The target was the C1q domain-containing protein of Dreissena polymorpha.

Target sequence: MFNARVLSGDYTFVRNQDVVFKEVLISEGGGYNSNTGHFTVSIPGVYMFNVQICSLHEQNSWFELVHNGSPLQKSAHFGGKGWNTCVDMQAYAKIALGGKVWVRSTSNSRMYADTDRWNTFAGMLIRI

Starting minibinder sequence: SEEVYVYEVDAPDSQEAGLIALRRLLEELPGDLSDYDIAGTPKRDPKTNRVTSVTPRVRRRDDS

Modelled complex:
């Protein structure tokens, strides 16, 4: 099981840029690499992943949750003149030994984190 | 093709909400969980910040 978040700040991403969640809150088994943003599976099985992405009003966020580069879930948010908000992505997938899962931007995007807005990436093994 | 389900829940975060929805979903899906790709969309009540629904989109892995 792992759970990680970005540090406080306002972040800008370009197409195909990997998101790195630098602050590791939980890392059982050590599969999450906080330098690359990639989770690597060491026990094959079905995993659940959860991602929360937050942005300010008028900021756009275009992200995907990927397994070996192929999308498991995508999120698109156009901020407009609305509120600051967070959106969630969730996926269940069978992952083989050495399979990698990470979050990647699909277009010019923003991400905003503070003490009240956590941008998180978490995963857990559901069954072998 | 894709099947879409909607589960009303009451959970503090999307991880707990996902586990609740999974238990219900497993009662409705034939076969084994590993036969499916599932993409879920948790939704929050903006006043309480609790997760109040999960919408799984379920696709059987291609002919697998």
């Amino acid at each position: 099981m792992f759970n990680a978040r970005v540090l406080s700040g306002d972040y800008t991403f370009v197409r195909n840029q990997d998101v790195v969640f630098k602050e590791v809150l939980i890392s059982e088994g050590g599969g999450y690499n906080s330098n690359t943003g990639h989770f690597t599976v060491s026990i094959p099985g079905v995993y659940m992943f959860n991602v929360q992405i937050c942005s300010l009003h008028e900021q756009n966020s275009w992200f995907e949750l990927v397994h070996n580069g192929s999308p498991l879930q995508k999120s698109a948010h156009f901020g407009g003149k609305g509120w600051n908000t967070c959106v969630d992505m969730q996926a269940y997938a069978k992952i083989a030994l050495g399979g990698k899962v990470w979050v990647r931007s699909t277009s010019n995007s923003r991400m905003y984190a503070d003490t009240d807005r956590w941008n998180t990436f978490a995963g857990m093994l559901i069954r072998i | 093709s894709e099947e879409v389900y909607v589960y009303e829940v009451d959970a503090p975060d999307s991880q707990e909400a996902g586990l609740i929805a999974l238990r219900r979903l497993l009662e409705e899906l034939p076969g084994d969980l590993s036969d499916y790709d599932i993409a879920g969309t948790p939704k929050r009540d903006p006043k309480t910040n609790r997760v109040t629904s999960v919408t799984p989109r379920v696709r059987r892995r291609d002919d697998s």

All complexes described here were modeled, and every binding outcome was predicted from them rather than measured.

## Mutant 1: Leu22Met+Val54Pro

Binder Leu22 in the helix and Val54 in strand 3 had no assignable contacts, because the starting design lacked a reliable pose. Replacing both proved inferior by the score. The mutant also went unplaced, so contacts could not explain the loss.

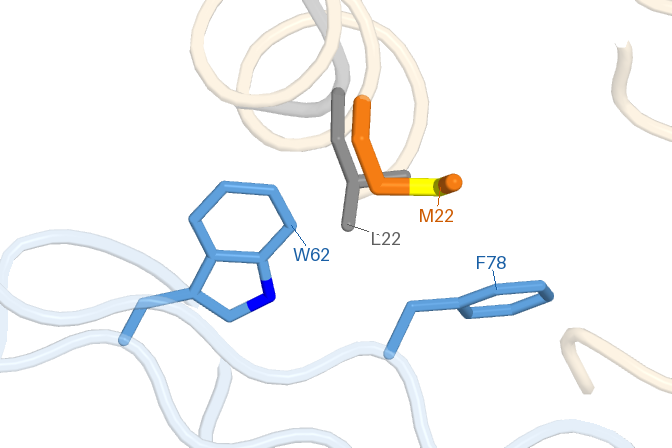
Leu22Met is shown with target Trp62 and Phe78, the old side chain in gray, the new in orange and target residues in blue. Each close-up shows one of several predicted models, with close polar atoms joined by dashes; the text goes by what most predictions agree on, which may be fewer bonds.

## Mutant 2: Tyr36Val

Valine replaced binder Tyr36, a strand 2 residue with no known target partner. By the score, this was inferior to the start, and no trustworthy pose emerged to suggest why.

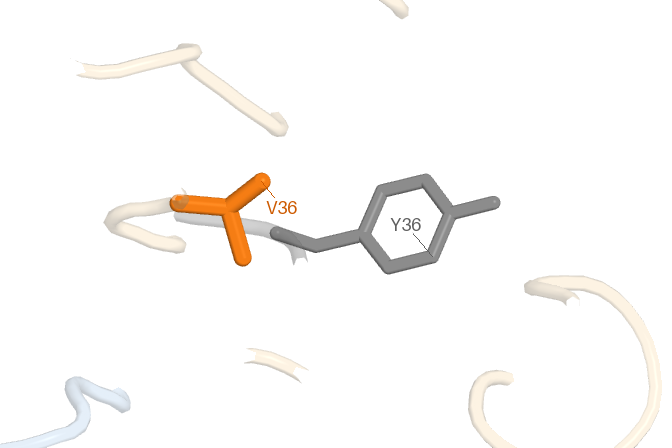
Tyr36Val is shown with no target residue near enough to draw.

## Mutant 3: Pro42Thr

Further along strand 2, binder Pro42, likewise without defined contacts, became threonine. The result was inferior by the score, and the docking remained uncertain.

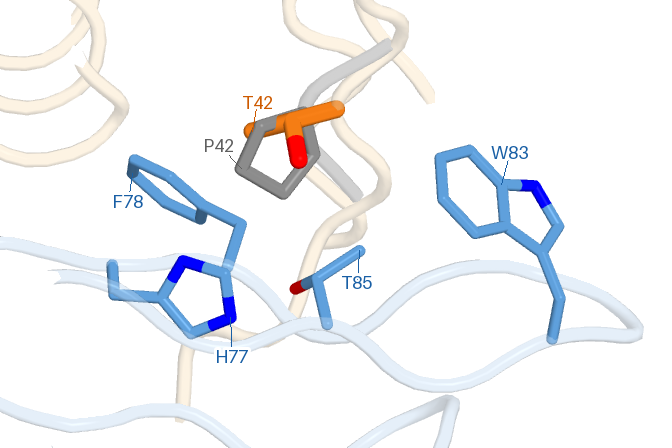
Pro42Thr appears with target His77, Phe78, Trp83 and Thr85.

## Mutant 4: Leu22Ile+Leu33Phe

Two binder leucines without established partners, in the helix and the following loop, became other hydrophobic residues. The pair came out inferior by the score, again with no dependable interface to interpret.

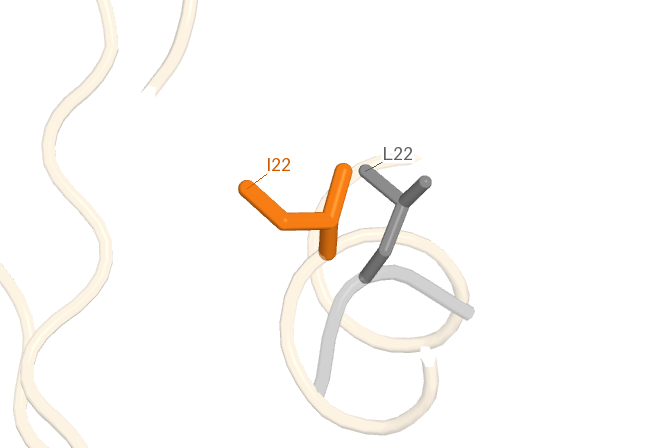
Leu22Ile appears with no target residue in drawing range.

## Mutant 5: Leu33Gln

Binder Leu33, its contacts still unknown, was changed to polar glutamine. This mutant was inferior by the score and found no clear pose, leaving the start as the current lead.

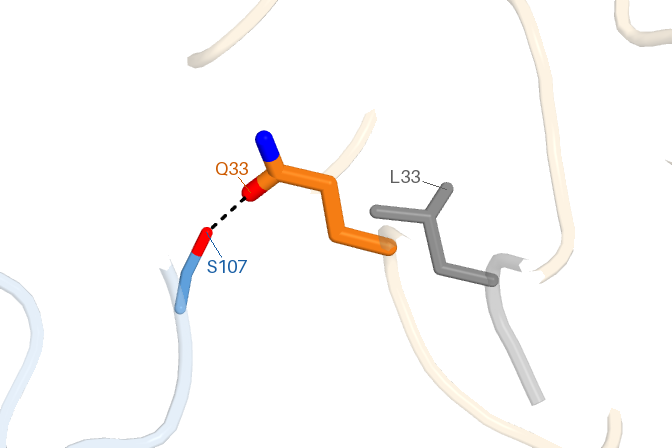
Leu33Gln is drawn with target Ser107.

## Mutant 6: Gln15Ile+Ser34Ala

Binder Gln15 in the helix and Ser34 in the loop, neither with defined contacts, became nonpolar. Far superior by the score, this mutant became the current lead.

A credible pose appeared, with binder Ile15 resting against target Met48 and Asn50, while binder Ala34 only grazed target Val46, Lys94 and Arg127. Hydrophobic packing against the methionine plausibly anchored the helix, though this pair alone could not apportion credit.

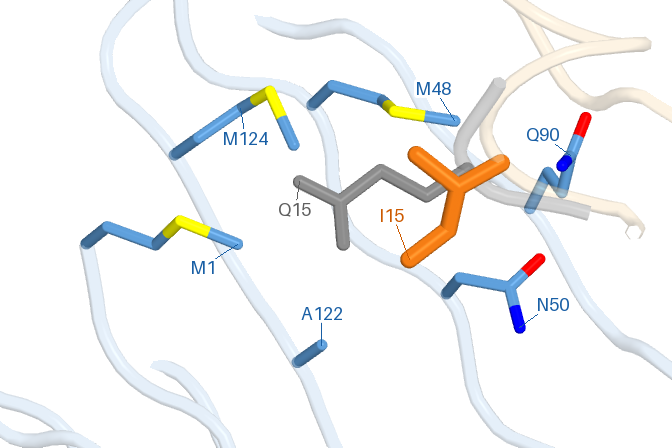
Gln15Ile is shown among target Met48, Asn50, Ala122 and Met124.

## Mutant 7: Ile15Gly

Glycine removed the binder side chain that lay against target Met48 and Asn50. The mutant was far inferior by the score. Its pose became unreliable even with Ala34 retained, suggesting that Ile15 was an anchor, although glycine may also have weakened the helix.

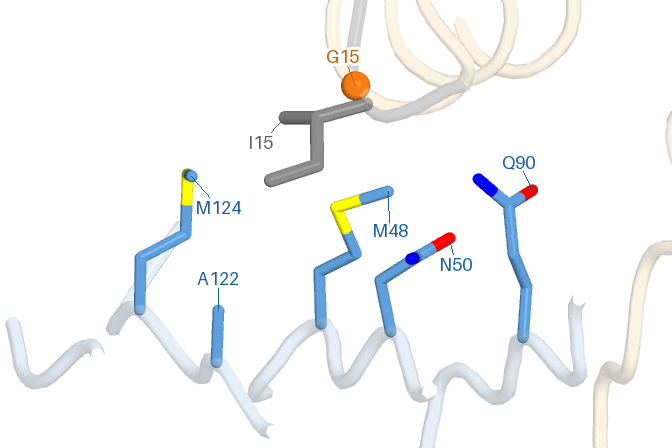
Ile15Gly is drawn with target Met48, Asn50 and their neighbors.

## Mutant 8: Leu33Phe

Binder Leu33, which sat against target Val46, was enlarged to phenylalanine. By the score, the change was inferior to the current lead. The ring kept that contact and reached target Ile126 and Arg127, while binder Arg44 gained a salt bridge to target Asp88. These added contacts did not explain the decline.

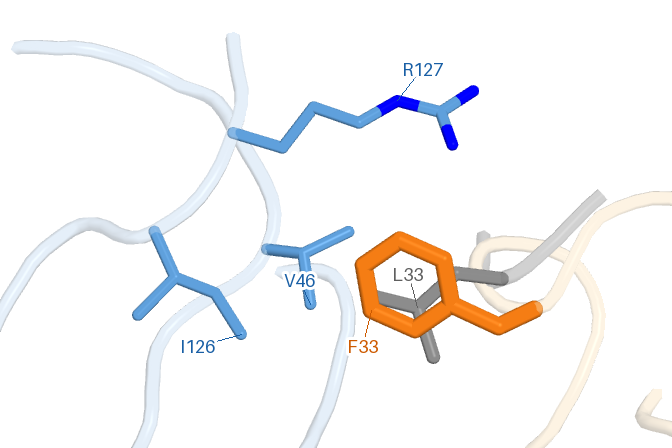
Leu33Phe appears beside target Val46, Ile126 and Arg127.

## Mutant 9: Asp37Ile

Isoleucine replaced binder Asp37, which brushed target Tyr92 and Ala93 from strand 2. This was superior by the score and was carried forward.

Ile37 touched those residues and target Leu72 only lightly. Elsewhere, binder Ala34 settled against target Lys94, and binder Arg59 hydrogen-bonded to the backbone of target Pro71. A β-branched residue may have steadied the strand while removing a charge near nonpolar surface.

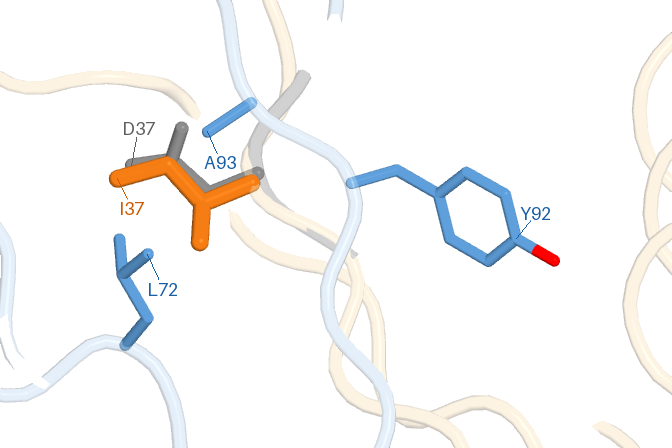
Asp37Ile is shown with target Leu72, Tyr92 and Ala93.

## Mutant 10: Leu22Asp+Ile38Met

Binder Leu22 and Ile38 both leaned on target Tyr92, and Ile38 also joined it through a backbone hydrogen bond from strand 2. Their replacement was far inferior by the score, and the docking became uncertain. Burying a charge against the ring or losing a strand-favoring residue could each have been responsible.

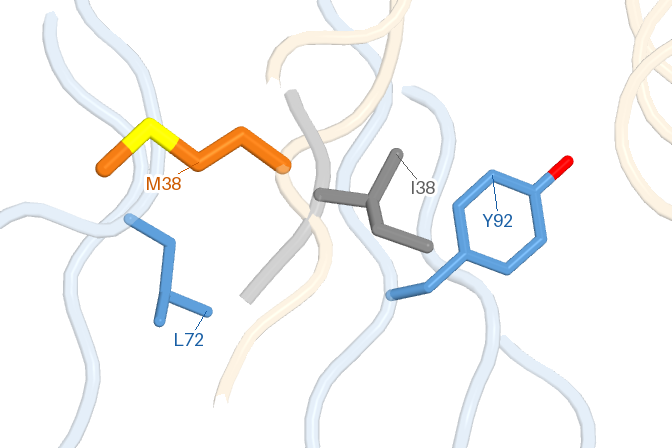
Ile38Met is drawn with target Leu72 and Tyr92.

## Mutant 11: Gly18Leu+Ile37Asp

Binder Gly18, whose helical backbone hydrogen-bonded to target Tyr92, became leucine, and the lightly contacting Ile37 reverted to aspartate. The combination was far inferior by the score and had no convincing pose. Because mutant 6 had docked with Asp37 and differed only at position 18, leucine probably crowded the helix's close approach to the target.

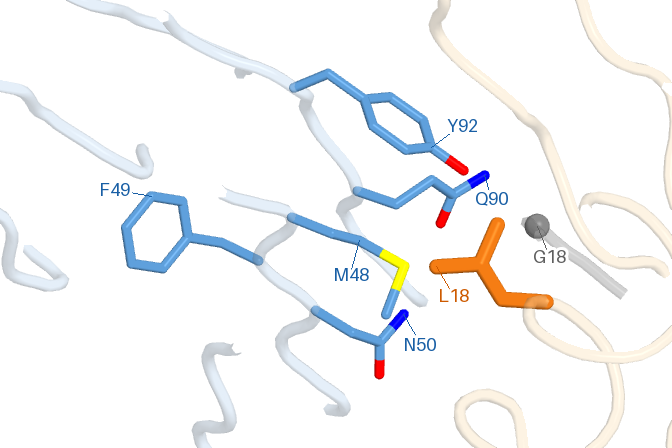
Gly18Leu appears among target Met48, Asn50, Gln90 and Tyr92.

## Mutant 12: Leu33Asp+Arg59Tyr

Binder Leu33 had covered target Val46, and Arg59 in binder strand 3 had bonded to the backbone of target Pro71. Changing both gave a design far inferior by the score. It could not be placed reliably, perhaps because a carboxylate faced the valine, the arginine's hydrogen bond was lost, or both.

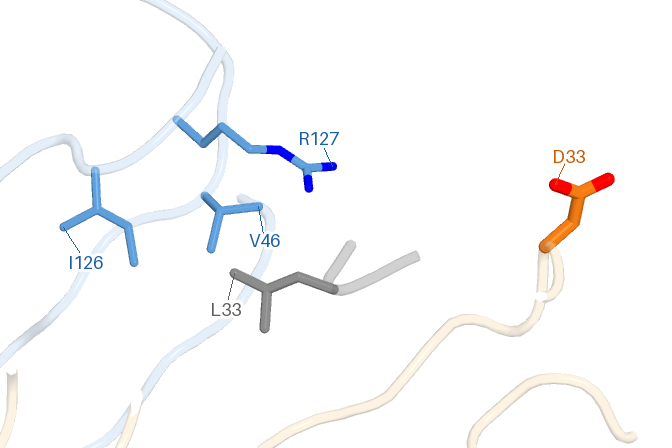
Leu33Asp is shown with target Val46, Ile126 and Arg127.

## Mutant 13: Asp13Ser+Pro56Phe

Neither binder Asp13, in a loop, nor Pro56, in strand 3, had touched the target consistently. With both replaced, the design was superior by the score and became the current lead.

Ser13 still had no stable partner, but Phe56 met target Tyr92, and binder Arg61 gained a hydrogen bond to the backbone of target Lys94. Aromatic packing and a proline-free strand offered a plausible explanation, though a contribution from Ser13 was not excluded.

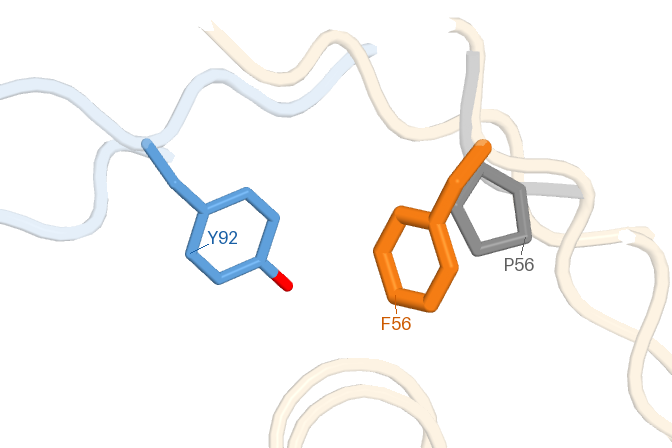
Pro56Phe appears beside target Tyr92.

## Mutant 14: Ile15Met+Pro42Ser

These mutations replaced binder Ile15, seated on target Met48 and Asn50, and binder Pro42, seated on target Asp88 and Gln90. By the score, the result was far inferior.

Met15 kept both partners and added target Ala122, while Ser42 hydrogen-bonded to target Asp88 through backbone and side chain. Binder Ser14 bonded to target Asn50, and binder Leu19 reached target Met48. These gains did not account for the loss; giving up two conformationally restricted residues may have outweighed them.

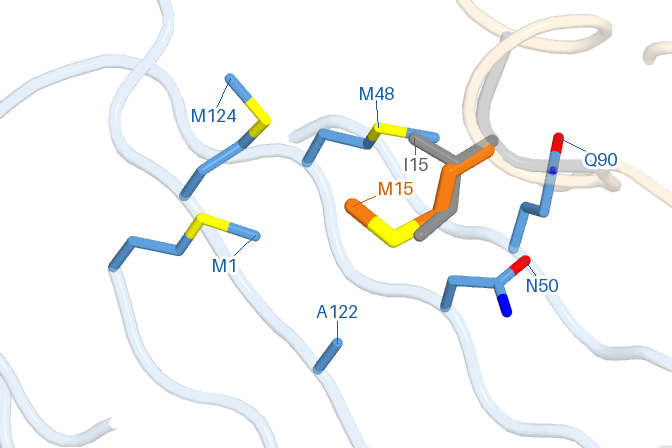
Ile15Met is shown among target Met48, Asn50, Ala122 and Met124.

## Mutant 15: Ala39Glu+Phe56Leu

Binder Ala39 in strand 2 had lain against target Gln73, and binder Phe56 against target Tyr92. Substituting both was inferior by the score.

Glu39 kept its partner, but Leu56 only skimmed the tyrosine. Hydrogen bonds from binder Gly40 to target Gln73 and from binder Arg59 to target Pro71 disappeared. Reduced aromatic packing or displacement by the longer glutamate may have loosened this region.

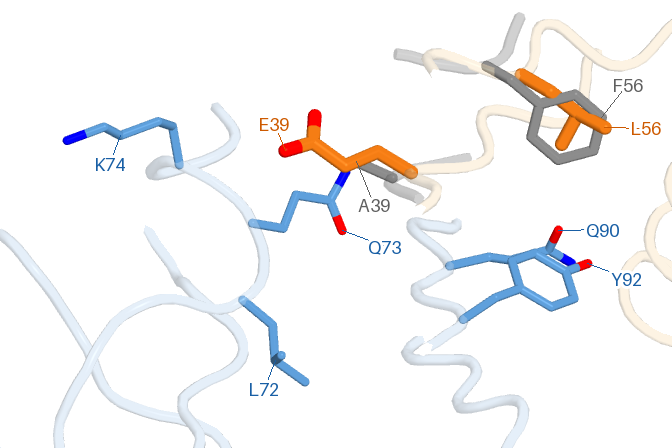
Ala39Glu+Phe56Leu is drawn with target Leu72, Gln73, Lys74, Gln90 and Tyr92.

## Mutant 16: Gly40Glu+Pro42Phe

Binder Gly40 had hydrogen-bonded to target Gln73 and the backbone of Gln90, while binder Pro42 had rested on target Asp88 and Gln90. Enlarging both was far inferior by the score. No reliable pose remained, possibly because the added bulk prevented the strands from pairing.

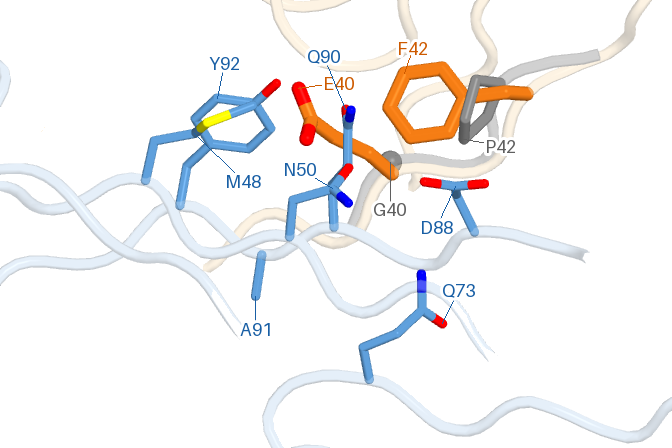
Gly40Glu+Pro42Phe appears with target Gln73, Asp88, Gln90 and Tyr92.

## The final design and what the predictions favored

Mutant 13 was the best overall, carrying Asp13Ser+Gln15Ile+Ser34Ala+Asp37Ile+Pro56Phe. It was far superior to the start by the score, with a confidently modeled interface.

Final sequence: SEEVYVYEVDAPSSIEAGLIALRRLLEELPGDLADYIIAGTPKRDPKTNRVTSVTFRVRRRDDS

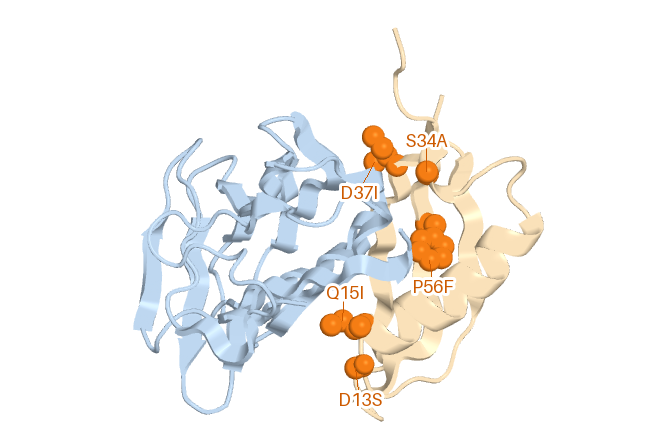
The final complex shows the target in pale blue and the binder in pale orange, with side chains that differ from the start as orange spheres.

The predictions favored a binder that paired a strand with the target's sheet and surrounded it with fitted hydrophobic side chains. Binder Ile38 and Gly40 bonded backbone to backbone with target Tyr92 and Gln90. Along that binder strand, isoleucine was preferred to aspartate at 37, and the best design kept small residues at 39 and 40 and proline at 42.

Target Tyr92 was the hub, enclosed by binder Leu22, Ile38 and aromatic Phe56, with Gly18 apparently leaving room for the helix. Target Met48 and Asn50 favored isoleucine at binder position 15, and target Val46 favored leucine at 33. Polar contacts completed the modeled interface: binder Ser14 with target Asp88 and Gln90, binder Asp32 with target Arg127, and binder Arg59 and Arg61 with the target backbone at Pro71 and Lys94.

The predictions argued against glycine at binder position 15, bulk at 18 and phenylalanine at 33. On the weaker evidence of paired mutations, they also disfavored aspartate at 22 or 33 and large residues at 40 and 42. Extra contacts alone did not ensure better predicted binding.